# A two-helix minibinder against ribosome-binding factor A

The starting design was a 69-residue minibinder whose two helices lay along the C-terminal helix and tail of its target, bacterial ribosome-binding factor A.

Target sequence: MSPASHRHERVGEEIAHEINAMLAGELKDPRLEGSVIASEVRVQPDMKHARVFINVQGTNKEQSDAIKALEHASGYIRRELVERLQLRRVPELHFTLDLSQEHVERIERLLKEMKKDKPSAAEQ

Starting binder sequence: SRLEEMLARLREIMMAAKISMKNLQRRIKELGKENPEERRKYMRMYKRLKKAYKEAKELYEEVRRLASQ

Predicted structure:
Amino acid sequence: MSPASHRHERVGEEIAHEINAMLAGELKDPRLEGSVIASEVRVQPDMKHARVFINVQGTNKEQSDAIKALEHASGYIRRELVERLQLRRVPELHFTLDLSQEHVERIERLLKEMKKDKPSAAEQ
Amino acid sequence: SRLEEMLARLREIMMAAKISMKNLQRRIKELGKENPEERRKYMRMYKRLKKAYKEAKELYEEVRRLASQ
């Protein structure tokens, strides 16, 4: 693989780093005060769009609210990225909850534990 | 009570699965044709969550019935 073919991957890593710096205390939305992390940024090869995967620890509402807050702050985040990364343009950012295989396995494991503990009619 | 705690936990599992399924559908659409192996991985994850949701719902209804006795 040539270094030139990996530019969008390196930019993705830089964007993830800077977004996490902003999340650490520079975004004032209360929906982002919890444990919110950009776990991965995938930039398209043409540099026009980037998918930002967000890990949020919390309830389903807190997860949804965090995404909405990031979408609302998208313009500000892009302006900061232009300044911090010295890019001519920053890709349009699309925020999505991080849905790793580990997350799916956690849900399956929780359900399996509930099934082991299920009551039966005889326990009444 | 134990049964009420089980209902609450099952409701959380069902909701987490449903939100995750919505997000996987979005990601599958956005990957498109250029990433068929990754798309198939997310499709399998979606199917696993759909199965888990169905099973959680069935257990939820069973526990709810017992809690109403």

All structures and binding outcomes described here were predicted by computation, and none was measured.

On the binder's first helix, M6, R9 and L10 gathered around target M114, and I13 rested on target L110. On the second, M45 and L49 covered target V104, while R48 and E55 formed salt bridges with target E108 and K115. Both ends of the binder met at target P119. Each step below altered the best design so far and was compared with it.

## Along the target's C-terminal helix

Carrying A16I/A56E, the binder was predicted to attach far less firmly. Both alanines had only grazed the target, A16 at target I107 and A56 at target L111, and the variant could not be placed reliably. Isoleucine may have been too bulky, or glutamate may have brought a charge against a hydrophobic surface, but the two effects could not be separated.

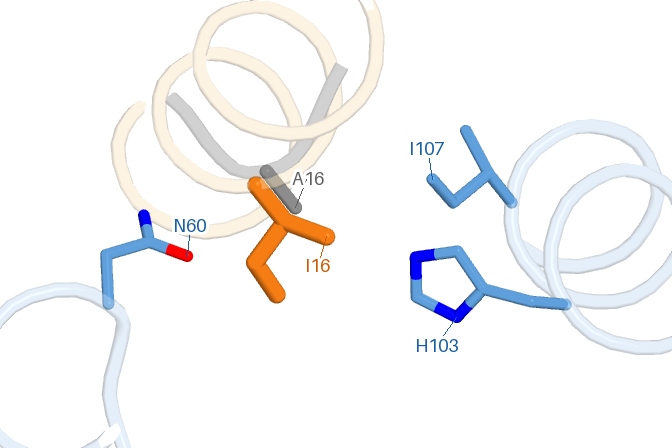
A16I, overlaid on the earlier pose near target N60, H103 and I107, with the old side chain gray, the new one orange and target residues blue. Only one of the repeated predictions is pictured each time, with dashes for its possible hydrogen bonds; some don't hold up in repeat predictions, and the text doesn't count them.

When E38Q/L49Y was made, binding was expected to be poorer. Binder E38 had no regular partner, whereas L49 had nestled against target V104 and I107. No trustworthy pose emerged for the variant. One plausible reading is that tyrosine's large ring and hydroxyl fitted badly on a patch suited to leucine.

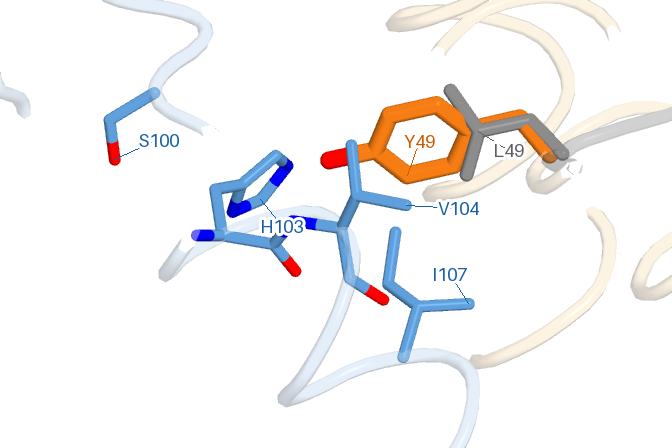
L49Y, overlaid on the earlier pose, with target S100, H103, V104 and I107.

Versus the best design so far, I19S/L31W was modelled to bind about equally well. Binder position 19 made no lasting contact with either side chain. W31 reached target R42 and R51, which leucine had not. Aromatic rings often stack against arginine, but the added contact brought no net benefit, and the pair was not kept.

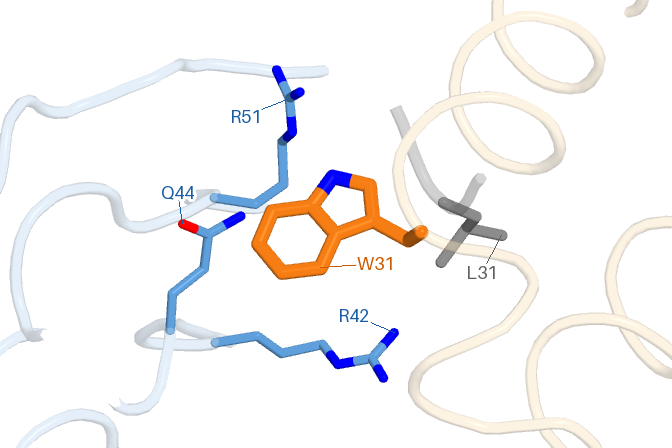
L31W beside target R42, Q44 and R51.

With S20A/K54R, predicted binding came out about equal to that of the best design so far. Binder S20 had hydrogen-bonded to target H103, which alanine merely brushed, and position 54 stayed uninvolved. Binder R27 gained a salt bridge with target E40, while binder R26 and R27 approached the like charges of target R51 and R42. These gains and losses may have cancelled.

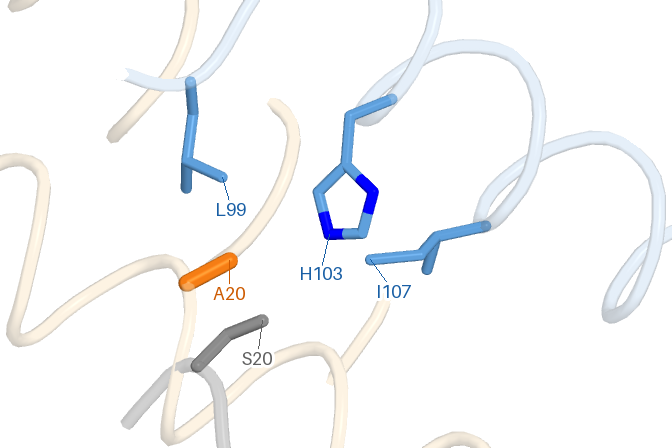
S20A among target L99, H103 and I107.

Carrying N23D/K29R, the binder was expected to hold the target less firmly. Binder N23 had leaned on target L99, whereas aspartate hydrogen-bonded to target S100. Position 29 had no stable contact before or after. A charged group is costly to withdraw from water, and the new bond may not have repaid that cost.

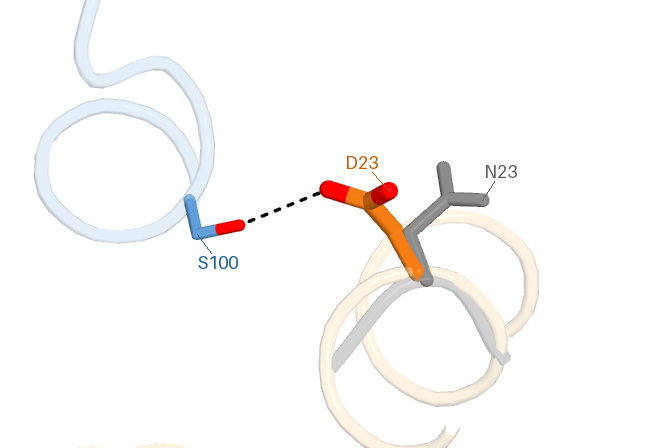
N23D next to target S100, with the old binder laid onto the new pose.

## Around target M114 and the tail

Once R2M/I13F was made, predicted binding was far poorer, with no dependable pose. Binder R2 had hydrogen-bonded to the backbone of target D117 and paired with target E123, roles that methionine cannot fill. Phenylalanine may also have been too large for the place I13 occupied on target L110. Either substitution could have been responsible.

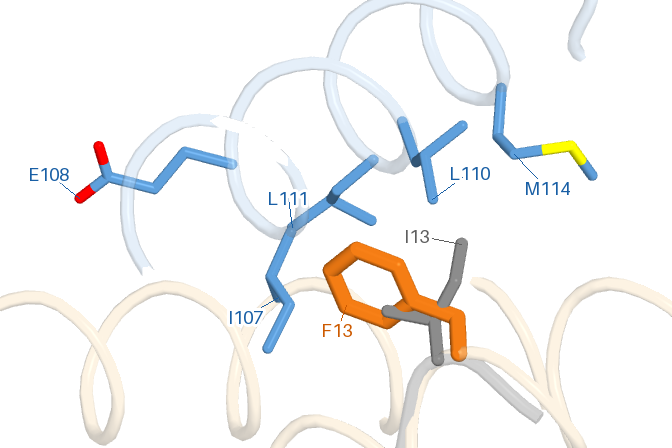
I13F, overlaid on the earlier pose, with target I107, L110, L111 and M114.

Against the best design so far, R2V/L59P was computed to bind worse. Valine lost the polar bonds of R2 and only skimmed target E123. Binder L59 had touched target M114, K115 and K118, and proline kept the first two. The binder shifted, bringing its I13 and M14 onto target M114 in place of M6 and R9. Proline lacks the backbone hydrogen that a helix relies on, so distortion of the second helix may have contributed.

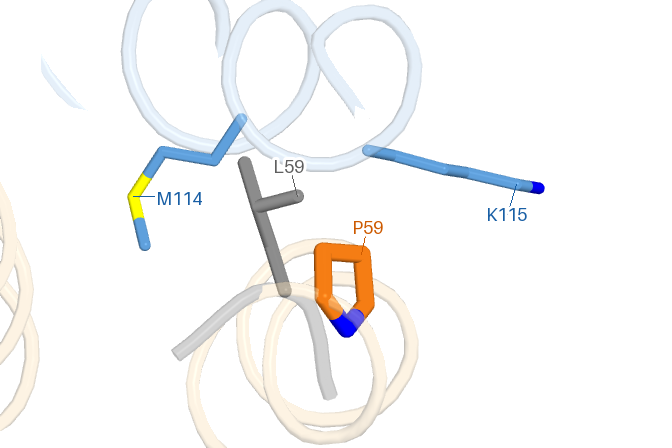
L59P with target M114 and K115, the old binder laid onto the new pose.

With M15Y/L59D, modelled binding came out weaker. Binder position 15 stayed out of the interface, while D59 formed salt bridges with target K115 and K118. However, binder R2 lost its bridge to target E123, and binder V63 moved from target P119 to K118. Together with the proline variant, this suggested that leucine's nonpolar bulk served position 59 better than exposed charge pairs, although neither replacement was tested alone.

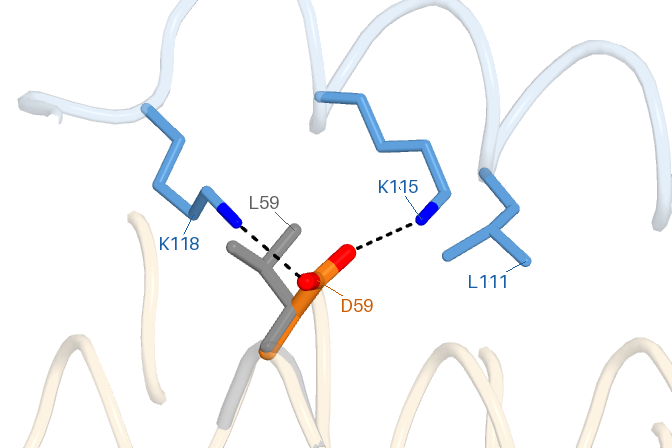
L59D with target L111, K115 and K118, the old binder laid onto the new pose.

Carrying L10M/E30D, the binder was predicted to attach less firmly. Methionine still lay against target M114, and position 30 had no steady partner in either form. Binder M6 and R9 came away from target M114, while binder I13 and A17 picked up target L111. The longer side chain may have unsettled its neighbours even as it kept its own contact.

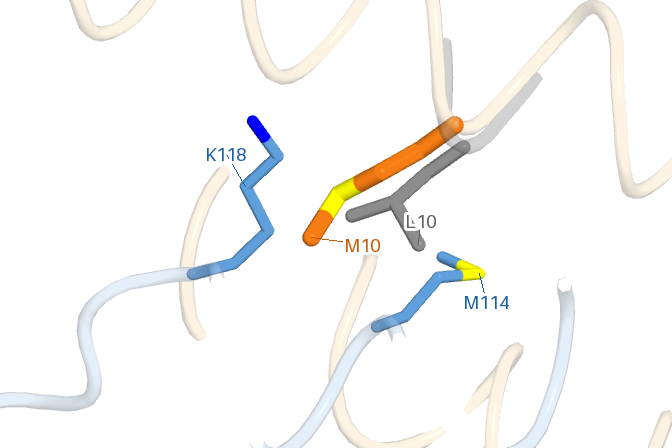
L10M with target M114 and K118, the old binder laid onto the new pose.

When I19F/L66F was made, binding was expected to be comparable. Binder F19 newly reached target N60, S64 and L97. F66 kept leucine's contact with target P119 and extended to target S120, A121 and Q124, with a backbone hydrogen bond to Q124. The contacts did not explain why a broader interface gave no advantage, and the starting design remained the best so far.

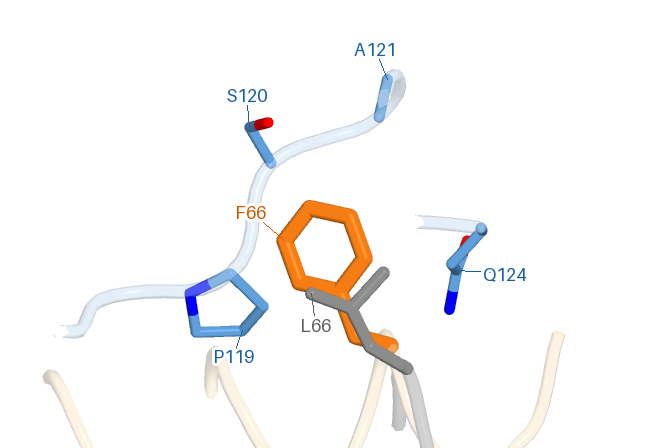
L66F along target P119, S120, A121 and Q124.

## The binder's turn and the target's strands

Versus the best design so far, M15R/E30Q bound worse in the prediction. Binder position 15 again found no partner, while Q30 gained a hydrogen bond to target R42 that glutamate had lacked. Nothing in these contacts accounted for the decline, though both substitutions made an already basic binder more positive.

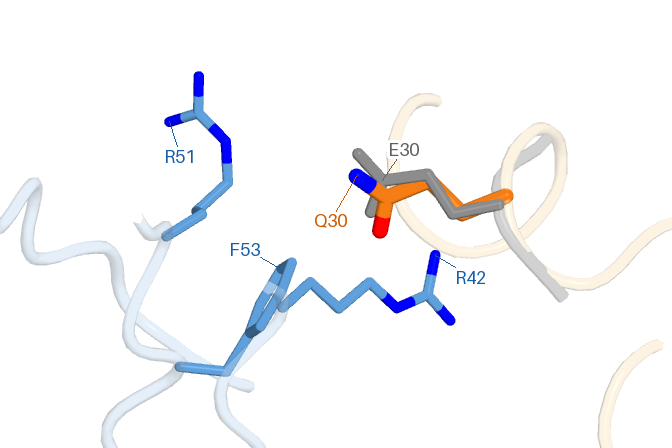
E30Q with target R42, R51 and F53, the old binder laid onto the new pose.

With E38L/Y42K, predicted binding came out far stronger, and both substitutions were carried forward. Binder E38 had been unengaged, and Y42 had only grazed target L99. In a shifted pose, L38 lay against target E40 and K42 formed a salt bridge with it. Binder R27 also paired with target E40 and D98, and binder E30 with target R42, although binder L24 and L49 lost some packing. Removing an acid and adding a base probably suited this acidic patch, but the credit belonged to the pair.

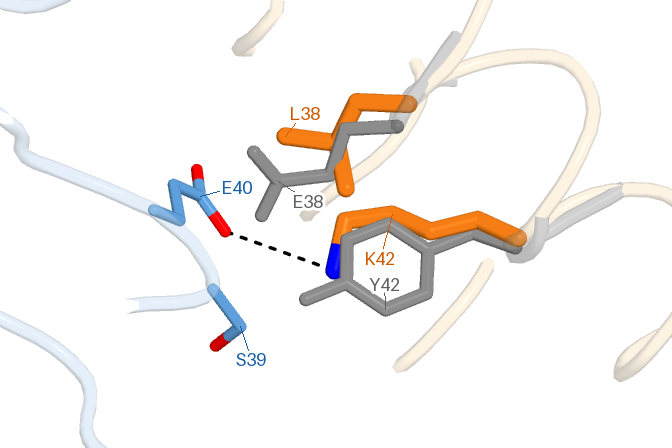
E38L/Y42K with target S39 and E40, the old binder laid onto the new pose.

Carrying R27K/E30Q as well, the binder was predicted to attach far more firmly again, and this became the best design so far. Binder K27 kept the salt bridge to target E40, lost the one to D98, and fitted against target S39, F53 and D98. Q30 gave up glutamate's bridge to target R42, touching target E13 and E40 and hydrogen-bonding to the backbone of target V41. Binder R26 settled onto target E40 as binder L38 and K42 left it.

Glutamine's amide can donate a hydrogen bond as well as accept one, which may suit the exposed backbone of a strand. Yet E30Q had earlier been part of a losing pair, so any benefit apparently depended on the new pose or on the accompanying substitution.

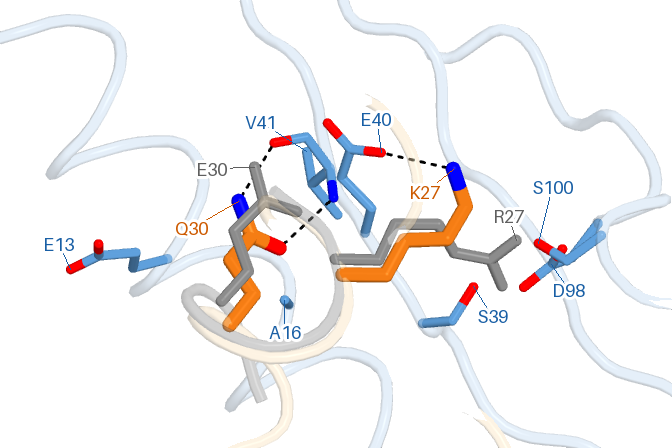
R27K/E30Q with target E13, S39, E40, V41 and D98, the old binder laid onto the new pose.

## Along the binder's loop and second helix

When N35H/K42Y was made, predicted binding was comparable. Histidine rested on target N20 and I37, which binder N35 had scarcely reached. Binder K42, by now hydrogen-bonded to target N55 and paired with target D98, gave way to a tyrosine that touched target S39 and hydrogen-bonded to D98. Binder K27 lost target F53, and binder L31 lost target S39. The exchange seemed roughly even and was not adopted.

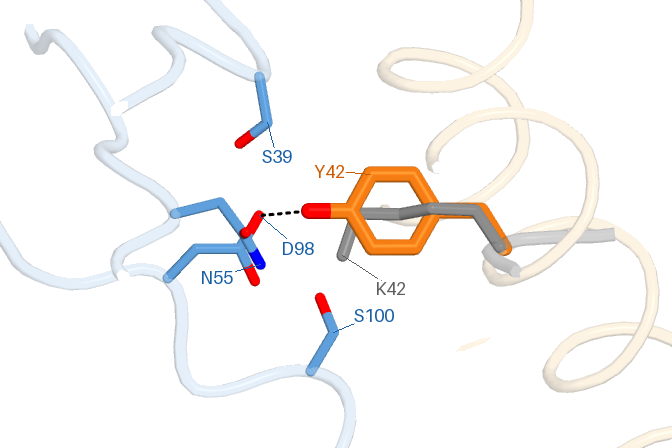
K42Y among target S39, N55, D98 and S100.

Compared with the best design so far, N35H/S68A was modelled to bind about equally well, and it too was left behind. Binder H35 again lay on target N20 and I37, while position 68 made no consistent contact either way. This gave a cleaner view of the histidine, whose closer fit appeared to add little.

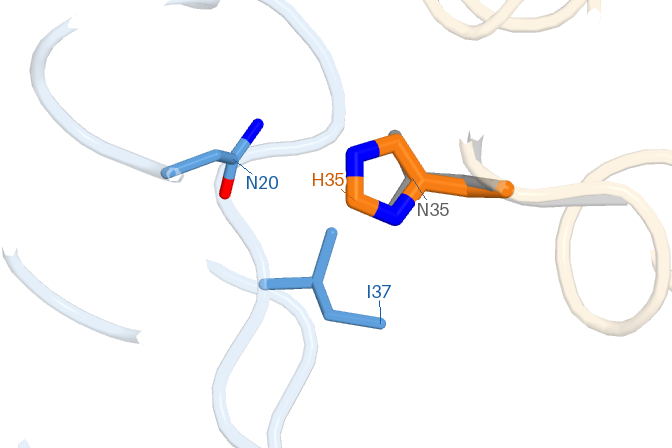
N35H beside target N20 and I37.

With K42Y/L66I, computed binding came out weaker. Binder Y42 touched target S39 and hydrogen-bonded to target N55 and D98, but the salt bridge was gone, and binder K27 again lost target F53. I66 stayed on target P119. Since K42Y had been tolerated alongside N35H, the branched isoleucine may have suited the helix less well than leucine, or histidine may have offset a cost of the tyrosine.

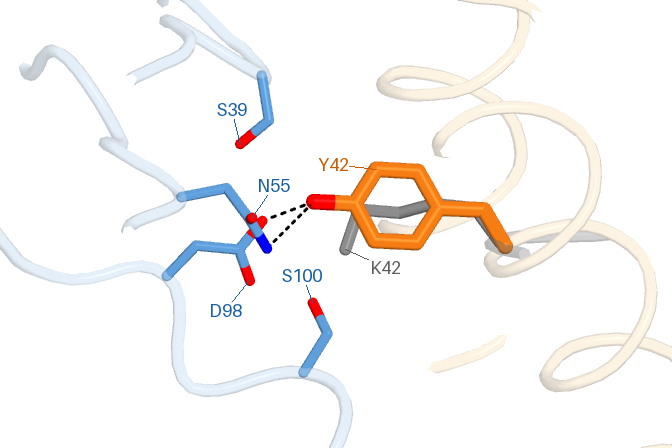
K42Y with target S39, N55, D98 and S100.

Carrying R9E/M45Q, the binder was expected to attach far less firmly. Binder position 9 still touched target M114 despite its reversed charge. Binder M45 had spanned target S100, Q101 and V104, whereas glutamine kept only Q101, adding a hydrogen bond there. Losing nonpolar cover over target V104 was a plausible cause, though the charge reversal could also have mattered.

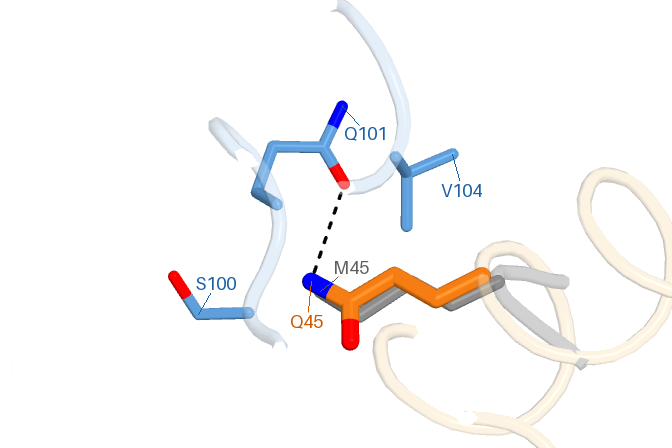
M45Q with target S100, Q101 and V104, the old binder laid onto the new pose.

## The whole interface

The best design overall carried R27K/E30Q/E38L/Y42K. It had a confidently modelled interface and was predicted to bind far better than the starting design.

Final binder sequence: SRLEEMLARLREIMMAAKISMKNLQRKIKQLGKENPELRRKKMRMYKRLKKAYKEAKELYEEVRRLASQ

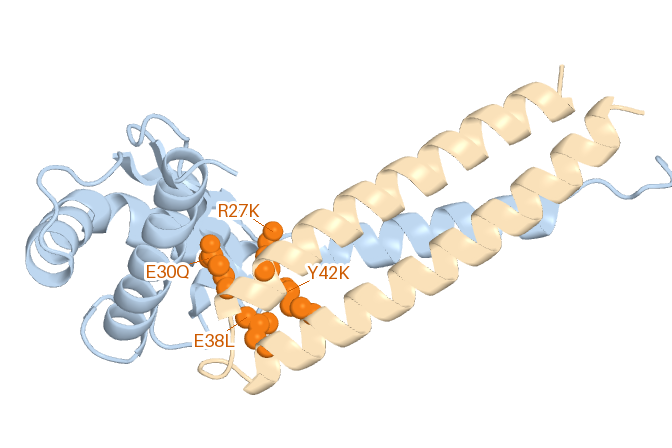
The final complex, with the target pale blue, the binder pale orange and the side chains that differ from the start as orange spheres.

Along the target's helix and tail, the predictions favored keeping a largely nonpolar binder face: M6, L10 and L59 around target M114, I13 on target L110, M45 and L49 over target V104, small A16 and A17 against target I107, and L3, V63 and L66 around target P119. Binder R48, E55 and E62 bordered this face with charges complementary to target E108, K115 and K118.

At the target's strands, they favored basic side chains at binder positions 26, 27 and 42 facing target E40 and D98, a neutral amide at 30 for the backbone of target V41, and leucine at 38 against target I37. These were favored in combination, since every step changed two residues.

With the same caution, the predictions argued against extra bulk at binder positions 13, 16 and 49, polar or charged replacements at 45, 56 and 59, and proline within a helix. Added aromatic contacts at the rim brought no clear gain. What they favored was an intact hydrophobic face, joined to matching charges and hydrogen bonds at the target's strands.